How does an antibody grip a surface where greasy side chains lie among charges of both signs? Our target, a DUF4240 domain-containing protein from Polyangiaceae, poses that problem across a largely helical site, where a group that suits one residue may be unwelcome beside the next.

The target sequence: MEDEQPFRPTDISEWFWTLIRKAGKNRETLRALLSTLSRDEIHRFHREFEDASVELQTDPFLQHIDEDESEDGVEDIANWVVSQGFEVYQDVWDHPSHIPPHVDVGNREDLYGIAGEVYAARFSQSIGEHEEEDDEENDDDDD

The starting antibody variable domains: VH: EVKLHQSGAELVNPGASVKISCKAPGYTFTFSLFEWVKQRPGHGLEWIGEIITSVGLTNYNEKFKDKATFTADTSSNTAYMQLSSLTSDDSAVYYCAKEDVHYWGQGTTVTVSS VL: DIELTQSPSSMYASLGERVTITCKASQDVKKYLNWFQQKPGKSPKTLIYHARTLADGVPSRFSGSGSGQDYSLIISSLEFEDMGIYYCLQYNGLPSTFGGGTKLELK

Computed backbone of the complex, before any changes:
């Protein structure tokens, strides 16, 4: 029926998970690390974060999240799991019922927004705009 | 598949210093974690420490903090380890590694003459 | 420092045999554990990282398992080229530490 390779946690690079681990669940530590990276590397980190997070926002994980969570709430939960690092991410992947049914809004351990903030501060451009541009003859990033 | 290239073997006198290089070929992330490992016959493998090239942050195994000094050149994706005040106990094969000891260099043999 | 105790320290095994090597940590290492193979005169080669992820180019007869303090490397069917010394490494806590090694010899 389907020929596509299913996602696996190992499709997210070791480079990404090492950055997360070295950040130590600390937003300011991650900010400092990302501030030393190239434009393309900050964007890549952001993309890998989103790729890992989106996989947790559907079944079989979604059925274990509180029914009254909004789409934004589901995203917050997934982002929190990614922020915890590879061991927690793999555990949730293997055991969908281990996904938290909710998380606190504004959790200090959530690392999702940091790449966007660094990108905007250094390049005066939204990181989301980078992702939407065509790449034909443009620019120094390989859009 | 990533092959790290280390500088060649060293024969040195007691009390001297030696500097070992480790170059990662190919595409290079600005954030790179380089690590160093010591192997003596009969003593297994010992982690010496690590350096993050983008910021120069180092973490040393306490056992080696007065022996080893790490530096890096991000533009050439090369890490360096200097070993100081060499004694016969420092005779070993020294490996560089990357990404939490995932990728290994070929090793550099240091021989401290007696 | 986190101590890693490998068992056995050495063993003999026959071609085609299932081989299990264990690594016990003195505290939880949260699956931040790698397995390496080293042949005489060569650099170590990474077999498994993150406790169970097979490194690129490593035959599928190798697998890793475990969590917390207890980890295993499994060779499902031993081949001649699998002779050598096997090491585990934890990198959850600093300093990173290696196990003492397991020498695997052909029976």

Numbering runs sequentially along each chain. Every structure and outcome here is computed, with no experimental confirmation. Each design is compared with the parent sequence, meaning the best one so far.

Does heavy F29R damage binding? It does; predicted binding suffers badly. Phe29, in CDR-H1, rests against the target's Trp15, Glu41 and Arg44, while the arginine variant has no reliable placement. Trading a ring for a positive charge near Arg44 may be more than this sequence can absorb.

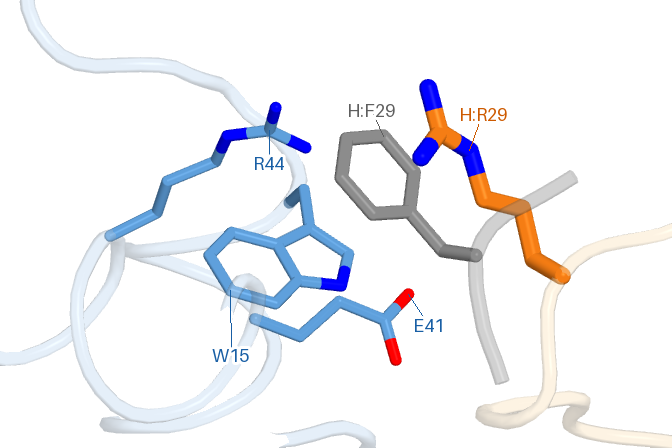
Heavy F29R beside target Trp15, Glu41 and Arg44, with the old side chain gray, the new one orange and target residues blue. These views use one predicted model apiece and draw its polar contacts as dashes; the description keeps to bonds found in a majority of the models.

Does a design with heavy F29V, F31S and E99T and light Y32R bind more tightly than the parent sequence? No, far less tightly, by prediction. Heavy Phe31 lies against target Thr18 and Leu19, light Tyr32 leans on target Arg21, and heavy Glu99 only grazes the site. Three rings disappear and no dependable complex forms, but we cannot single out a culprit.

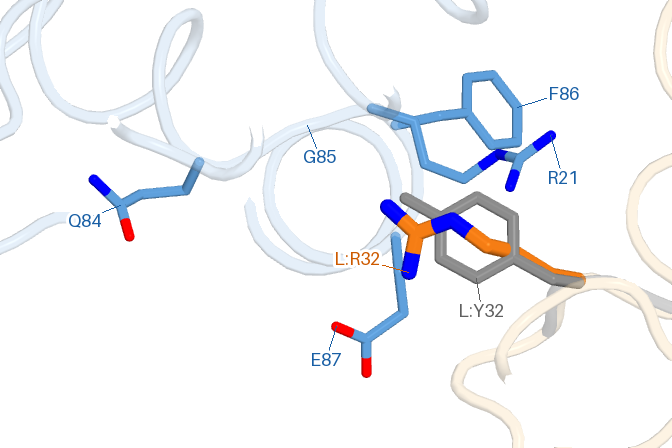
Light Y32R laid onto the parent's pose, near target Arg21, Phe86 and Glu87.

What is your call on heavy F31Y and E99A with light Y32F and Y91K: keep, cut or indifferent? Cut; modelled binding worsens sharply, and the arrangement becomes uncertain. Tyrosine could push a hydroxyl toward target Leu19. Light residue 91, whose backbone hydrogen-bonds to target Arg21, also gains a positive charge. Either might contribute.

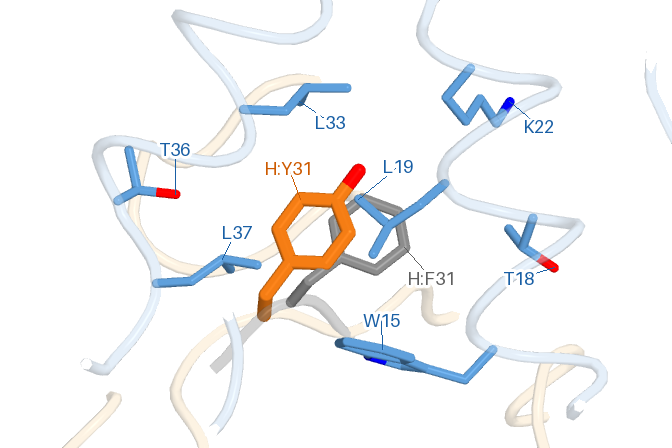
Heavy F31Y laid onto the parent's pose, near target Trp15, Thr18, Leu19 and Leu37.

Which label fits heavy Y27R, F29Q, T30W and F31V: beneficial, detrimental or neutral? Strongly detrimental, the prediction says. Tyr27 is peripheral, but Thr30 touches target Leu37 and hydrogen-bonds to Glu41, and both phenylalanines go too. Rewriting so much of CDR-H1 plausibly spoils its fit, though no trustworthy structure shows how.

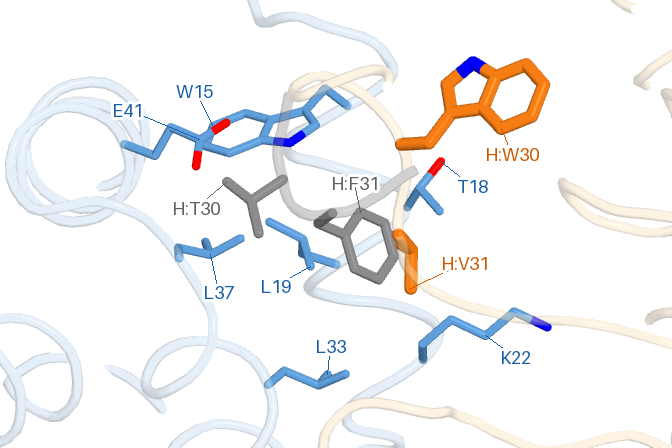
Heavy F31V and T30W near target Trp15, Leu19, Leu37 and Glu41.

Plainly, does heavy F31R with L33E help or harm? It harms computed binding severely. Heavy Leu33 lies along target Lys22, so glutamate might look like a natural partner. Yet the pair replaces two hydrophobic side chains with charges that are costly to bury, which may be why the antibody finds no settled position.

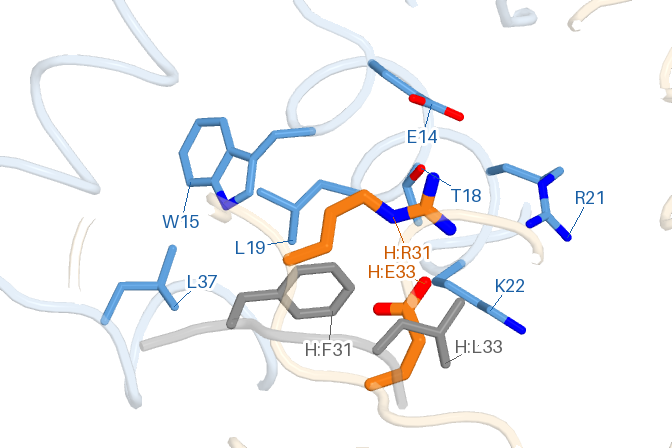
Heavy F31R and L33E laid onto the parent's pose, near target Thr18, Leu19 and Lys22.

Would light T53N hurt how the antibody sticks? No, it is predicted to have no real effect. In CDR-L2, asparagine keeps threonine's contact with target Thr10, and its amide hydrogen-bonds to Gln90. Light Lys31 meanwhile loses its own bond to Gln90, so this looks like an exchange of partners. The parent sequence stays.

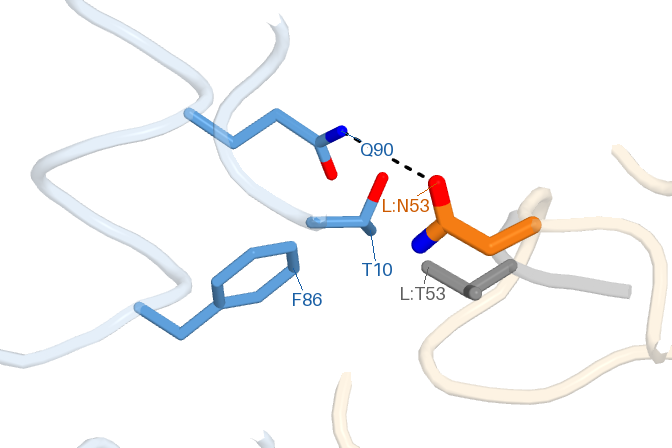
Light T53N beside target Thr10, Phe86 and Gln90.

Do heavy T28Y and S54K with light Y32L and Y91R damage binding? They do; expected binding falls steeply, with no credible docking. Heavy Thr28 contributes little contact, but heavy Ser54 hydrogen-bonds to target Thr36, and both light tyrosines meet Arg21. Losing that bond or bringing another arginine near Arg21 could each be costly.

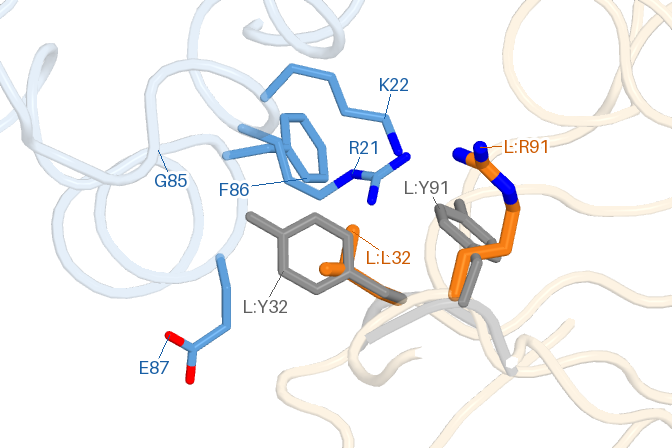
Light Y32L and Y91R laid onto the parent's pose, near target Arg21, Lys22 and Glu87.

Does the light K31G variant bind more tightly? No, about as tightly in the model. Lys31, in CDR-L1, touches target Glu87 and hydrogen-bonds to Gln90, whereas glycine scarcely reaches Glu87. The lysine seems dispensable, perhaps because water competes well for exposed polar groups. We retain the parent sequence.

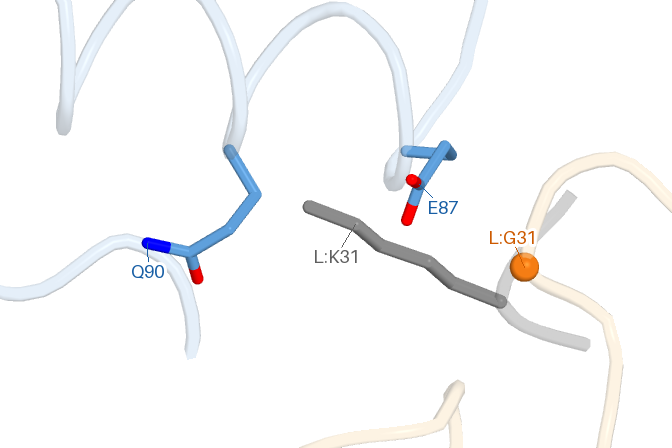
Light K31G beside target Glu87 and Gln90.

Keep, cut or indifferent on heavy Y103R? Cut; predicted binding is far worse. This CDR-H3 tyrosine only brushes target Glu14, which might seem to invite a positive charge, yet the variant cannot be placed with confidence. The contacts do not explain a loss this large.

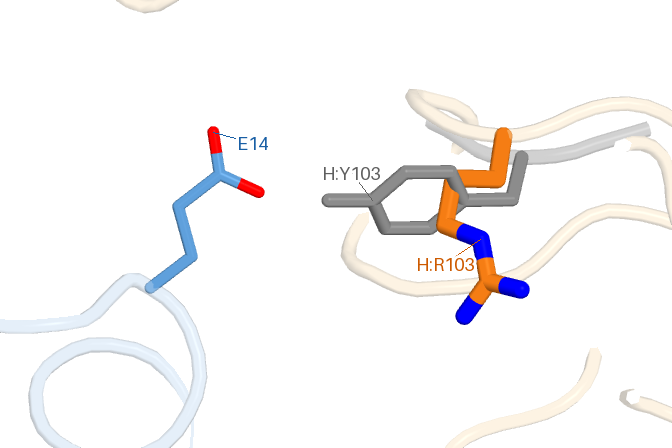
Heavy Y103R beside target Glu14.

How would you label heavy F29R and T30R together with light K31G and T53N? Beneficial, by prediction, and all four enter the parent sequence. Heavy Arg30 gives up threonine's side-chain bond to target Glu41 but keeps the backbone bond, lies along Leu37 and Glu41, and bonds to the backbone of Thr36. Heavy Phe31 now reaches Leu37, and light Asn53 again bonds to Gln90.

Heavy Arg29, so damaging alone, here rests on target Trp15 despite the like charge of Arg44. Context evidently matters. T30R is the only change not tested singly, but the gain can be credited only to the combination.

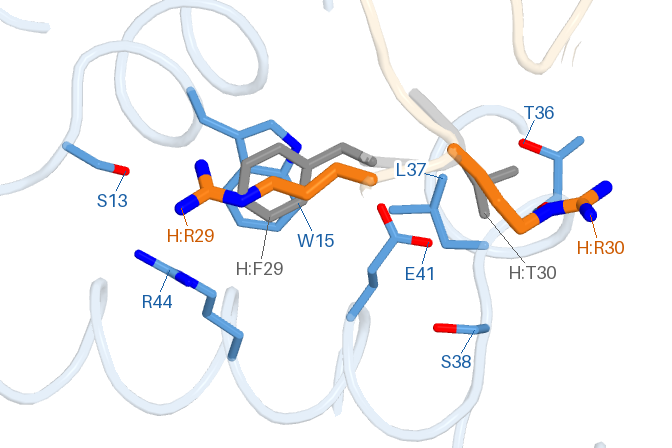
Heavy T30R and F29R near target Trp15, Thr36, Leu37, Glu41 and Arg44.

Do heavy R30P, F31Y and S54Y with light R52Y help or harm? They harm greatly in the calculation, leaving no convincing complex. Proline lacks a backbone NH and constrains the loop where it bonds to target Glu41. Light Arg52 also surrenders its salt bridge to Asp94, and the residues facing Leu19 and Thr36 both grow. Blame cannot be divided.

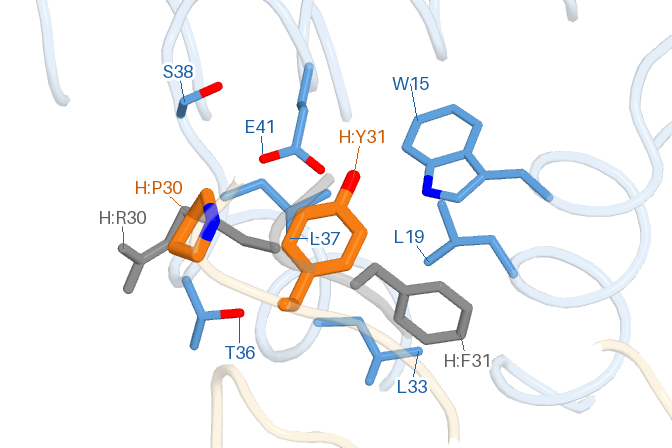
Heavy F31Y and R30P laid onto the parent's pose, near target Trp15, Leu19, Leu37 and Glu41.

Would heavy F31L with light H50W, N53Y and Y91W hurt? Yes, it is predicted to hurt a great deal. Leucine is hydrophobic but may not fill Phe31's place among target Trp15, Thr18, Leu19 and Leu37. Larger rings also replace light His50 and Asn53, which hydrogen-bond to Glu14 and Gln90, and Tyr91 beside Arg21. Crowding is plausible, but the structure is too uncertain to tell.

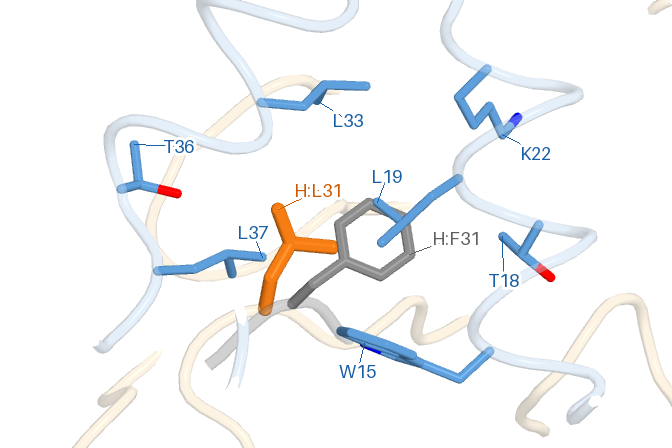
Heavy F31L among target Trp15, Thr18, Leu19 and Leu37.

Does light A55K damage binding? It doesn't; modelled binding improves, and the change is carried forward. Neither alanine nor lysine at this CDR-L2 position makes steady contact with the target, although heavy His102 regains contact with Glu14. Long-range attraction to an acidic protein is conceivable, but direct contacts leave the gain unexplained.

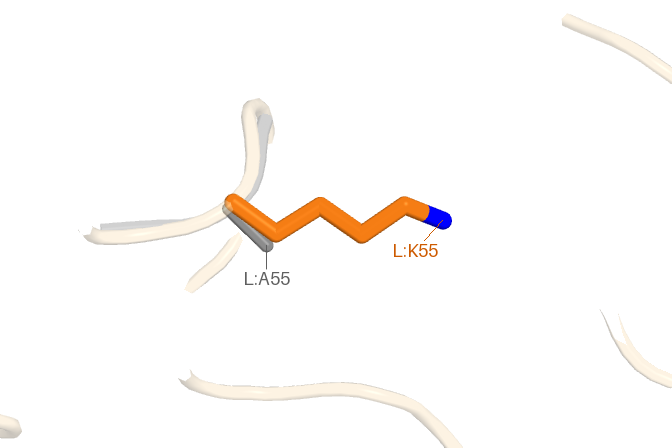
Light A55K, with no target residue close enough to be drawn.

Does heavy S54N with light R52E bind more tightly than the parent sequence? No, it is expected to bind much less tightly, and its placement is unreliable. Glutamate turns the salt bridge with target Asp94 into a likely repulsion. Asparagine may also disturb serine's bond to Thr36, so the charge reversal remains only a suspect.

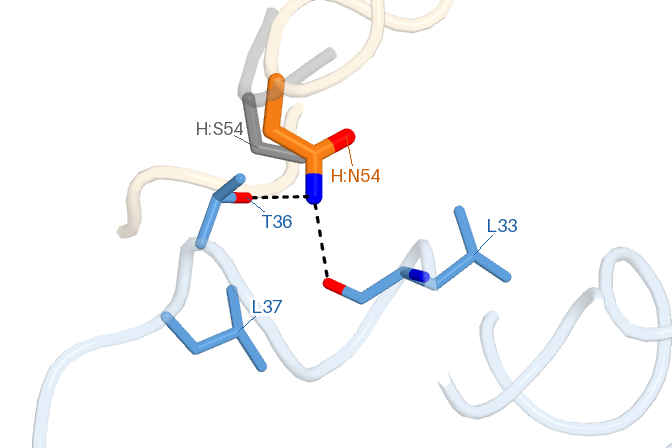
Heavy S54N beside target Leu33, Thr36 and Leu37.

What is your call on heavy R29L with light Y91F? Keep both; computed binding improves. Leucine preserves contact with target Trp15 and Glu41 while removing the positive charge beside Arg44. Phenylalanine, in CDR-L3, retains the backbone bond to Arg21 and now also lies against that residue. Less repulsion and closer packing may both help, though neither change is isolated.

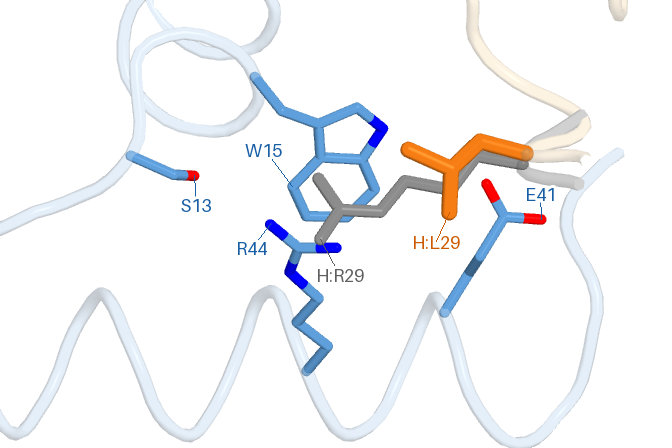
Heavy R29L beside target Trp15, Glu41 and Arg44.

Are heavy R30S, S54Q and D100N with light G31A beneficial, detrimental or neutral? Detrimental, as modelled. Heavy Ser30 adds a bond to target Glu41 but loses Ser38, and heavy Gln54 loses the bond to Thr36. Heavy Asn100 escapes the like charge of Glu14 and bonds to Glu14, Thr18 and Arg21, at the price of the Arg21 salt bridge. Light Ala31 has no lasting contact, and heavy Phe31 slips off Leu37. The new hydrogen bonds apparently cannot repay these losses.

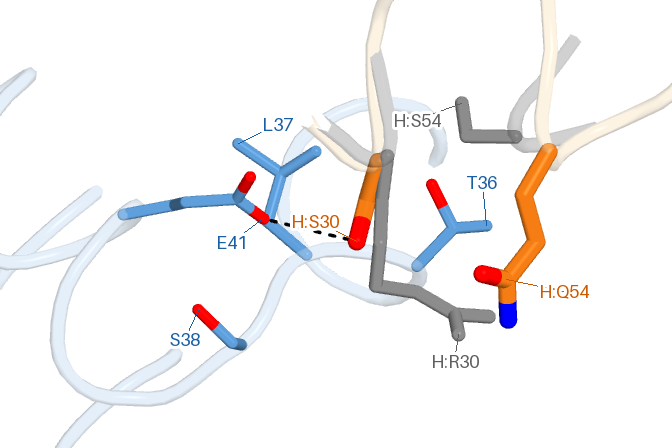
Heavy R30S and S54Q near target Thr36, Leu37, Ser38 and Glu41.

The best design therefore carries heavy F29L and T30R with light K31G, T53N, A55K and Y91F. It is predicted to bind far better than the start, with a confidently modelled interface.

Its sequence: VH: EVKLHQSGAELVNPGASVKISCKAPGYTLRFSLFEWVKQRPGHGLEWIGEIITSVGLTNYNEKFKDKATFTADTSSNTAYMQLSSLTSDDSAVYYCAKEDVHYWGQGTTVTVSS VL: DIELTQSPSSMYASLGERVTITCKASQDVKGYLNWFQQKPGKSPKTLIYHARNLKDGVPSRFSGSGSGQDYSLIISSLEFEDMGIYYCLQFNGLPSTFGGGTKLELK

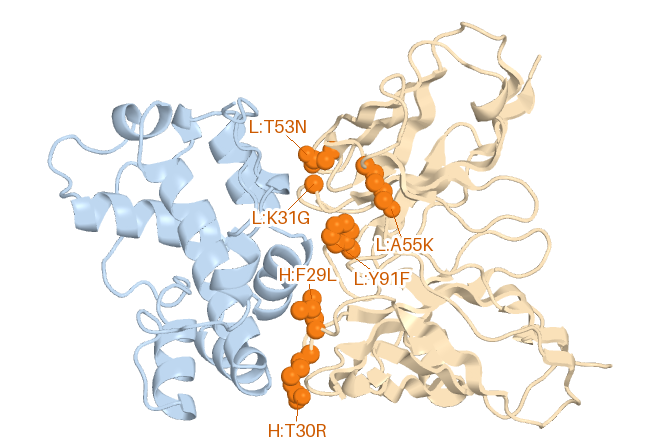
The whole final complex, with the target pale blue, the antibody pale orange and side chains that differ from the start as orange spheres.

So what does this target want? The predictions favor a closely packed CDR-H1: uncharged leucine at heavy 29 against Trp15, arginine at 30 along Leu37 and Ser38 with its backbone bonded to Glu41, and phenylalanine at 31 among Trp15, Thr18, Leu19 and Leu37. Every design replacing that phenylalanine fares far worse, though always alongside other changes.

Around this core, they favor retaining salt bridges from heavy Glu50 to Lys22, heavy Asp100 to Arg21 and light Arg52 to Asp94, plus a small hydrogen-bonding serine at heavy 54 for Thr36. Aromatic rings at light 32 and 91 suit Arg21, light 31 can do without a side chain, and lysine at light 55 helps without touching the target.

They counsel against arginine at heavy 103 and, more tentatively, against like charges facing Arg21, Arg44 or Asp94 and extra bulk at heavy 54. Above all, they favor judging changes in context, since one that fails alone can belong to a better combination.